# Fitting a Nanobody to a Basic, Partly Hydrophobic Face of RecX

A surface that mixes charged and oily groups poses a chemical problem: a binder must cover the nonpolar atoms without stranding the polar ones away from water. On the regulatory protein RecX from Lachnospiraceae, the site considered here set lysines, arginines and an aspartate among leucines, tyrosines and a methionine, spread over helices and loops.

RecX target sequence: MTVTDITEISKKKSKVFLDTDLCFALYKSELRTYRIEKNAEISQECYDTLMNEVLLKRAKLRCMNLLKSRDYTEYQLRIKLRQGVYPEEIIDAAIAYVASYGYVNDFRYAQNYIEYAGNTKSRRQIENSLASKGVSKDTIEHAYEQCSEEDSVTAEEELIHRLLEKKHFDREHATYEECQKMIGFLYRRGFVPDKIYKAVGRCEE

Starting nanobody sequence: EVQLVESGGGLVQTGDSLRLSCAASGSTSDIMQMAWFRQAPGKQRELVARVILRGYADYADFAKVRFTISRDTAKQTVYLQMSSLRPEDTAVYYCAVPPLLTEYWGQGTQVTVSS

Backbone model:
Amino acid sequence: MTVTDITEISKKKSKVFLDTDLCFALYKSELRTYRIEKNAEISQECYDTLMNEVLLKRAKLRCMNLLKSRDYTEYQLRIKLRQGVYPEEIIDAAIAYVASYGYVNDFRYAQNYIEYAGNTKSRRQIENSLASKGVSKDTIEHAYEQCSEEDSVTAEEELIHRLLEKKHFDREHATYEECQKMIGFLYRRGFVPDKIYKAVGRCEE
Amino acid sequence: EVQLVESGGGLVQTGDSLRLSCAASGSTSDIMQMAWFRQAPGKQRELVARVILRGYADYADFAKVRFTISRDTAKQTVYLQMSSLRPEDTAVYYCAVPPLLTEYWGQGTQVTVSS
């Protein structure tokens, strides 16, 4: 393999490009240690050392340091590692490593998020948030299957009632226009029509 | 830099309960997981249960119903509550901090369950 380019990222780091279209970041001290220069040939032995002894170890440590501060999804970790200019096979191996010890787990992430957010967000809002964080549709569905359906239904109905109370909605004295506004508000927040109409009424003048 | 000390093992009868403790000392601020493993004579060491940072617990299938792992983060101590013990639970039980870079193990505590 041949180094085709080296570009500076910072005072301490450079991006190394290989003729195999692979790129990765090294510290400038590592460039000196492994004699990495533009147009230099890299032996298979040197390449394997860089991948397995330098980059993989660093990627694992990066994942662990991130996970110490808070929970992440696998997708969120992947994004963080891409920002560090790690090859995809190194990212895959580092994520597999931390997943094998249970440090990252998308199902657990989804369960905790549903529990945390269920008092303030509709199911649709929660599903959209989890999807944007890279949690698969199957994992989201599985996480909801572990919740009691009775408890989930009750929590959402209670949320609607709290929102009505916060908005000072009076079902018995509301005008047609007030009812229609409230129905629209709840629909835009992701509540299902059945529960909306149960709480607000159908607004028949 | 982490020292692990197990306690609470002993000889019990089938159906008894036993509580194991493991105290961590030294550089404990980076501990993300504490785990219990066991090794029966002539067998490989196997995971029993682990507790991960923020309280998530994970169990081997044989332990899922009968054993409970818990952690006291103020004391940096992990517990294994074992119920309905069986002769096949006879083993040396080890406390472990799985690798960040370096794996730490306790010396083990013997649990013997008689018929």

Residues are numbered sequentially along each chain, not by an antibody convention. All structures and binding outcomes below were computed, and none was measured. Each design added nanobody mutations to the best sequence so far, called the baseline.

## 1. Asp30→Gly and Tyr56→Arg

Together, Asp30→Gly and Tyr56→Arg were predicted to bind worse than the starting baseline. Asp30 in CDR1 had formed a salt bridge with target Lys68, and Tyr56 in CDR2 had rested against target Arg108. The mutant could not be placed reliably. Losing the ion pair or bringing two arginines together may have been responsible.

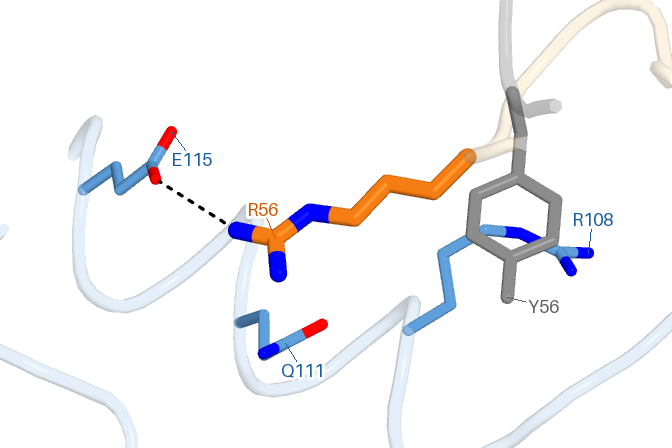
Tyr56→Arg, with the old side chain gray, the new one orange, and target Arg108, Gln111 and Glu115 blue. Here and below, any dashes link polar atoms that lie close in one sampled model; some don't hold up in repeat predictions, and the text doesn't count them.

## 2. Tyr56→Glu

Tyr56→Glu also underperformed in silico, and no dependable binding arrangement emerged. Glutamate could in principle pair with target Arg108, but a complementary charge was evidently not enough. Tyrosine's flat ring may suit the arginine better.

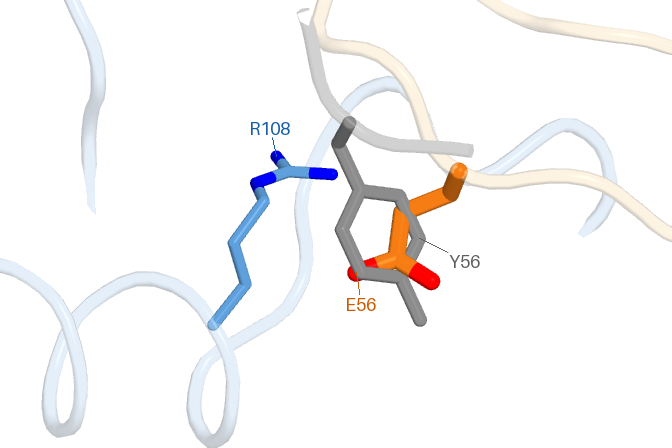
Tyr56→Glu beside target Arg108.

## 3. Arg50→Asp

Predicted binding was weaker with Arg50→Asp in CDR2. The arginine had lain against target Tyr101 and hydrogen-bonded to the backbone of target Ser100 and Tyr101. Aspartate is much shorter and cannot donate to backbone carbonyls, which may explain why no convincing complex formed.

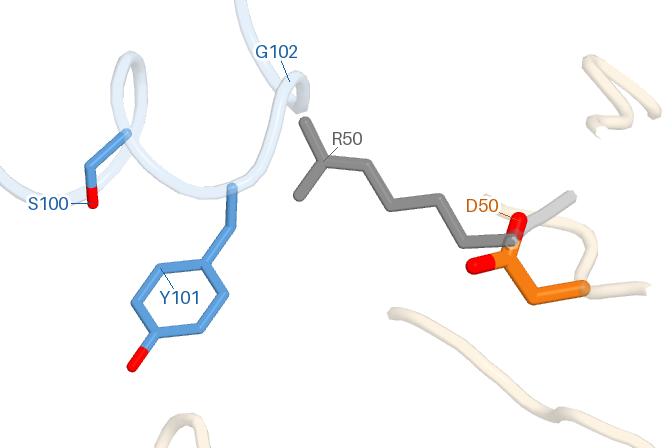
Arg50→Asp near target Ser100, Tyr101 and Gly102.

## 4. Leu53→Val and Tyr56→Phe

The CDR2 pair Leu53→Val and Tyr56→Phe was predicted to be harmful. Valine shortened a side chain that had touched target Lys68, while phenylalanine removed the hydroxyl from the ring beside target Arg108. Both mutations were conservative, yet the nanobody's placement became uncertain. Their effects could not be separated.

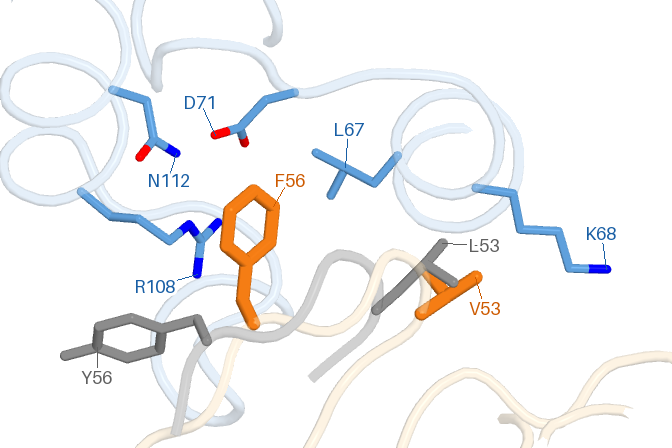
Tyr56→Phe and Leu53→Val with target Leu67, Lys68, Asp71, Arg108 and Asn112.

## 5. Arg50→Ser

Arg50→Ser was predicted to bind worse, so the starting sequence remained the baseline. Like aspartate, serine gave no trustworthy complex. Because serine is neutral, the shared problem was probably the loss of arginine's contacts around target Tyr101, and not simply an added negative charge.

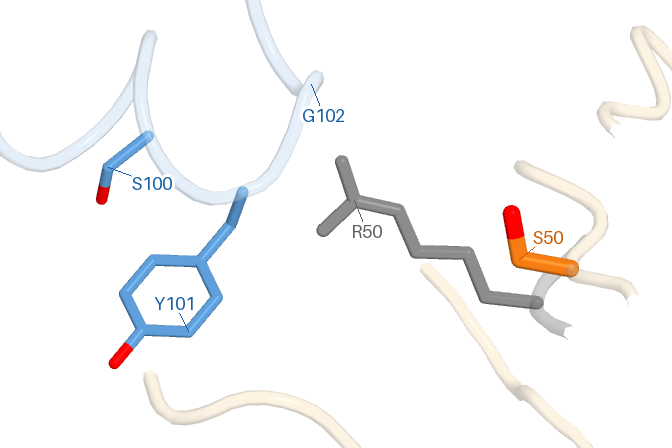
Arg50→Ser near target Ser100, Tyr101 and Gly102.

## 6. Ser29→Asp and Ala57→Ile

The design carrying Ser29→Asp and Ala57→Ile outperformed the baseline in silico and replaced it. Neither original residue had made steady contact. Asp29 in CDR1 only grazed target Lys68, and Ile57 in CDR2 found no lasting partner.

Nearby, binder Leu53 moved from target Lys68 to Tyr103, binder Arg54 gained a hydrogen bond to the target Arg70 backbone, and binder Tyr56 met target Asp71. Binder Arg50 lost its bond to target Ser100. The benefit may have come indirectly, through loop adjustment, and could not be assigned to either mutation.

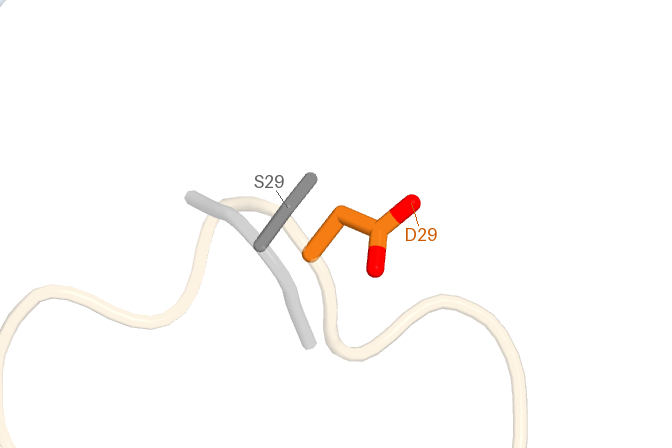
Ser29→Asp, with no target residue near enough to be drawn.

## 7. Gln33→Met

Gln33→Met in CDR1 was predicted to be helpful and was carried forward. Glutamine had hydrogen-bonded to the target Tyr101 backbone and touched target Tyr103. Methionine gave up that bond but lay against both tyrosines, suggesting that a flexible, nonpolar chain suited this aromatic patch better than an amide.

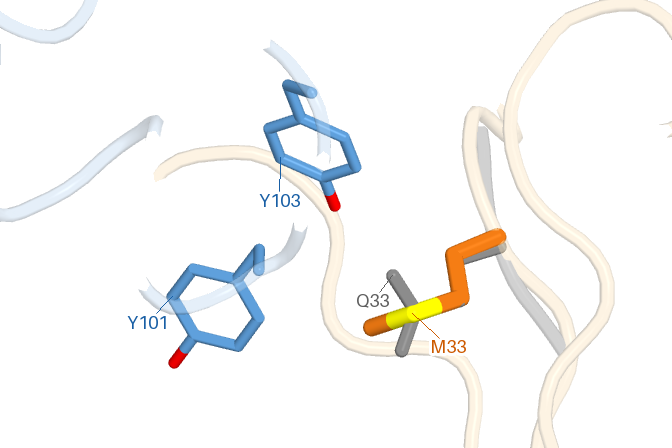
Gln33→Met beside target Tyr101 and Tyr103.

## 8. Ile52→Tyr, Arg54→Leu and Leu101→Glu

With Ile52→Tyr, Arg54→Leu and Leu101→Glu, predicted binding was far weaker. Arg54 in CDR2 had formed a salt bridge with target Asp71 and hydrogen bonds to the target backbone at Leu67, Lys68 and Arg70. Leucine kept only the packing against Arg70.

Binder Tyr52 added a bond to the target Tyr101 backbone, and Glu101 in CDR3 paired with target Lys57 while leaving target Leu61. These new polar contacts did not rescue the design. Losing the arginine's network was a plausible cause, though not an isolated one.

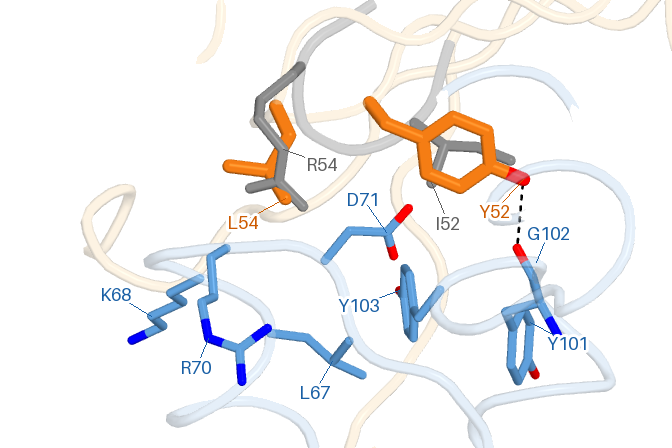
Arg54→Leu and Ile52→Tyr among target Leu67, Lys68, Arg70, Asp71, Tyr101, Gly102 and Tyr103.

## 9. Arg54→Thr, Leu100→Phe and Leu101→Met

Combining Arg54→Thr, Leu100→Phe and Leu101→Met was predicted to be very harmful, and left the binding geometry unresolved. Threonine was probably too short to bridge target Asp71 and the neighboring backbone. The other mutations reshaped CDR3, whose leucines had together covered target Lys57, Leu61 and Met64, so they may also have contributed.

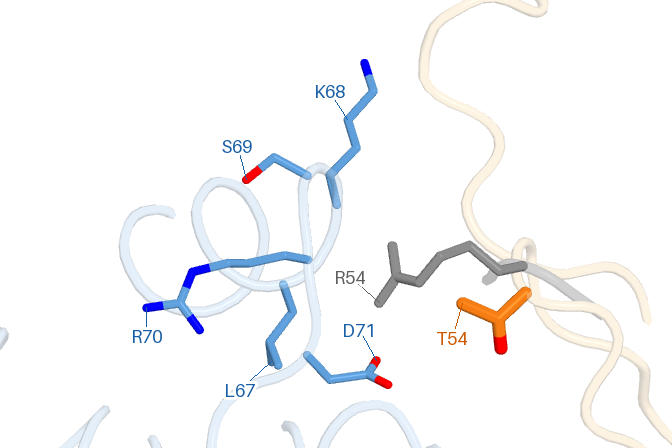
Arg54→Thr, overlaid on the baseline's pose, with target residues Leu67 through Asp71.

## 10. Leu53→Asn, Pro98→Asn and Leu101→Asn

The design with Leu53→Asn, Pro98→Asn and Leu101→Asn underperformed by a wide margin in silico. Each asparagine found a hydrogen bond: Asn53 to the target Tyr103 backbone, Asn98 to target Tyr101, and Asn101 to target Lys60. However, binder Leu101's packing against target Lys57 and Leu61 disappeared, as did binder Met33's against target Tyr101. Amides must shed water to bond at an interface, so the new bonds may have repaid little of the lost nonpolar contact.

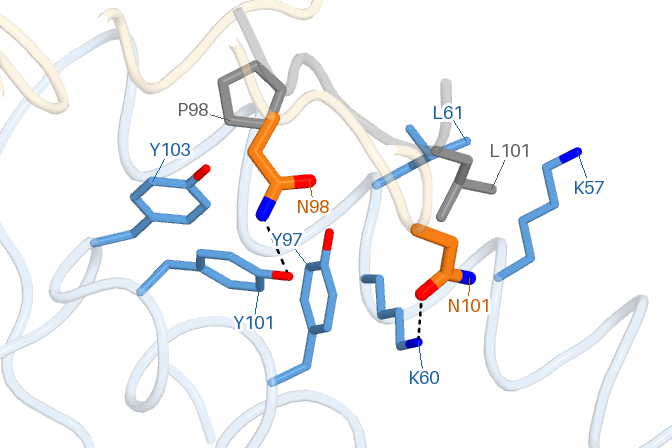
Leu101→Asn and Pro98→Asn with target Lys57, Lys60, Leu61, Tyr97, Tyr101 and Tyr103.

## 11. Asp30→Val and Ile52→Asn

Asp30→Val with Ile52→Asn was predicted to bind far worse, and gave no reliable complex. Valine removed the charge that had paired with target Lys68. Asparagine put a polar group where isoleucine had covered target Gly102 and Tyr103, a surface likely to favor hydrocarbon. Either change could have mattered.

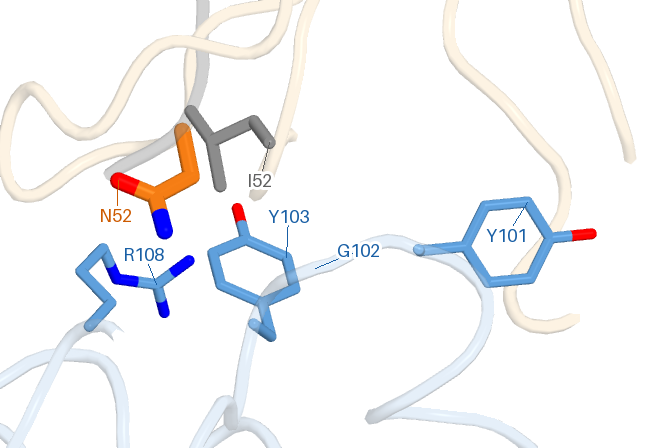
Ile52→Asn near target Tyr101, Gly102, Tyr103 and Arg108.

## 12. Leu53→Phe

Leu53→Phe alone made predicted binding far weaker. Leucine had touched target Tyr103, whereas phenylalanine lay against target Lys68. Next door, binder Arg54 lost its bonds to the target backbone at Leu67 and Lys68 and bonded to Ser69 instead. Binder Leu100 also lost its backbone bond to target Tyr97. The larger ring apparently disturbed the fit well beyond its own position.

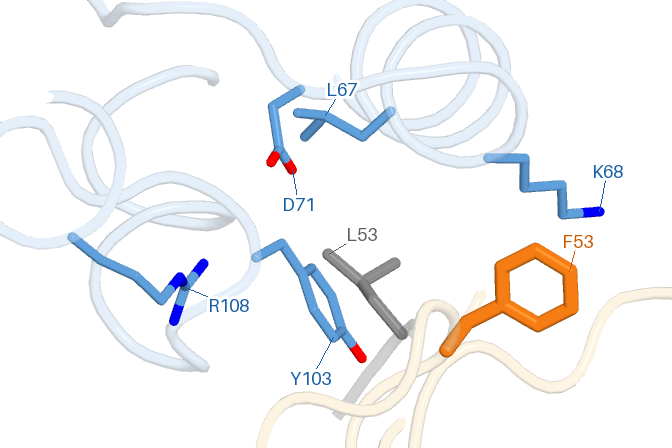
Leu53→Phe with target Leu67, Lys68, Asp71, Tyr103 and Arg108.

## 13. Asp30→Thr, Pro98→Arg and Pro99→Val

Predicted binding was stronger with Asp30→Thr, Pro98→Arg and Pro99→Val, and all three entered the baseline. Arg98 in CDR3 kept proline's contact with target Tyr101 and added hydrogen bonds to target Tyr97 and Tyr101. Val99, like the proline it replaced, made no steady contact, and Thr30 merely brushed target Lys68.

The salt bridge from position 30 was thus dispensable here, as was binder Met33's contact with the target tyrosines, which also vanished. The arginine's bonds offered a reasonable explanation for the gain, but removing two prolines may also have let the loop settle differently.

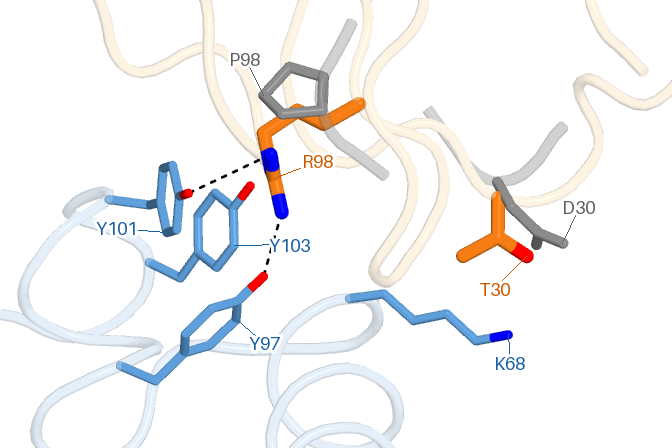
Pro98→Arg and Asp30→Thr with target Lys68, Tyr97, Tyr101 and Tyr103.

## 14. Arg50→Val and Leu100→Tyr

Arg50→Val plus Leu100→Tyr greatly underperformed the new baseline in silico, with no well-defined complex. Valine probably could not reach target Tyr101 as arginine had. Tyrosine may also have been too bulky for the place leucine had occupied against target Leu61.

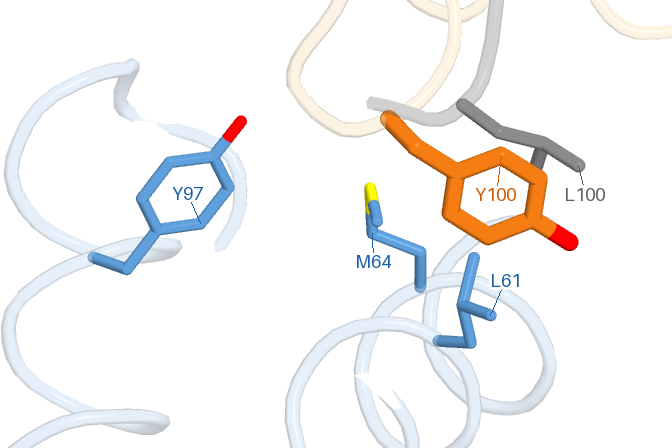
Leu100→Tyr, overlaid on the baseline's pose, with target Leu61, Met64 and Tyr97.

## 15. Arg50→Thr and Leu101→Trp

The pairing of Arg50→Thr and Leu101→Trp was predicted to bind far worse and was not kept. Threonine lost the contact with target Tyr101. Binder Leu101 had nestled among target Lys57, Lys60, Leu61, Met64 and Tyr97, but tryptophan touched only Leu61 and Met64. The larger side chain seemed to fit less well, although the change at position 50 could also account for the result.

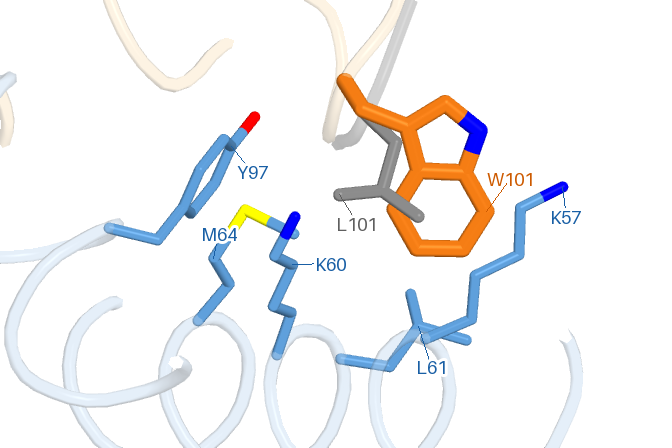
Leu101→Trp among target Lys57, Lys60, Leu61, Met64 and Tyr97.

## What RecX asks of a binder

Design 13 was the best overall and was predicted to bind far better than the start. It carried Ser29→Asp, Asp30→Thr, Gln33→Met, Ala57→Ile, Pro98→Arg and Pro99→Val, and its interface was modelled with confidence.

Final nanobody sequence: EVQLVESGGGLVQTGDSLRLSCAASGSTDTIMMMAWFRQAPGKQRELVARVILRGYIDYADFAKVRFTISRDTAKQTVYLQMSSLRPEDTAVYYCAVRVLLTEYWGQGTQVTVSS

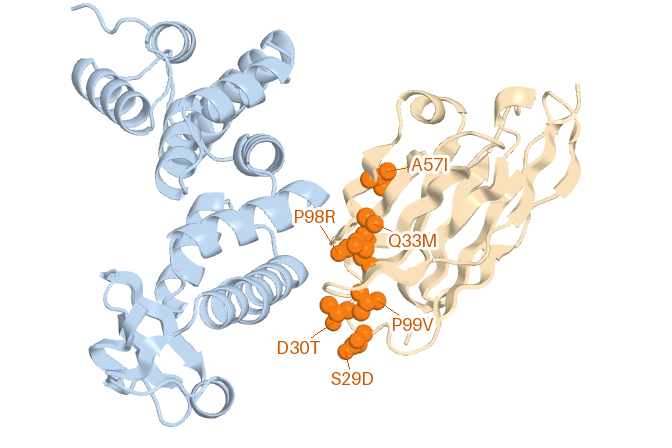
The final complex, with RecX pale blue, the nanobody pale orange, and side chains that differ from the start as orange spheres.

The predictions favored medium-sized nonpolar side chains over the hydrophobic parts of the site. Binder Met32, Ile52 and Leu53 gathered around target Tyr103, while binder Leu100 and Leu101 covered the helix around target Leu61. Methionine was preferred to glutamine at binder position 33, although its direct contacts did not persist.

Elsewhere, they favored long or aromatic side chains able to both pack and hydrogen-bond. Binder Arg54 engaged target Asp71 and the nearby backbone despite lying close to target Arg108. Binder Tyr56 rested on that arginine and bonded to target Asp71 and Asn112. Binder Arg50 and Arg98 both reached target Tyr101.

The clearest changes to avoid, each tested alone, were a short residue at binder position 50, phenylalanine at 53 and glutamate at 56. Replacing binder Ile52, Arg54, Leu100 or Leu101 was also disfavored, but only ever in combination with other mutations. Overall, the predictions favored preserving snug aliphatic packing and arginine's reach over exchanging them for extra bulk or new polar contacts.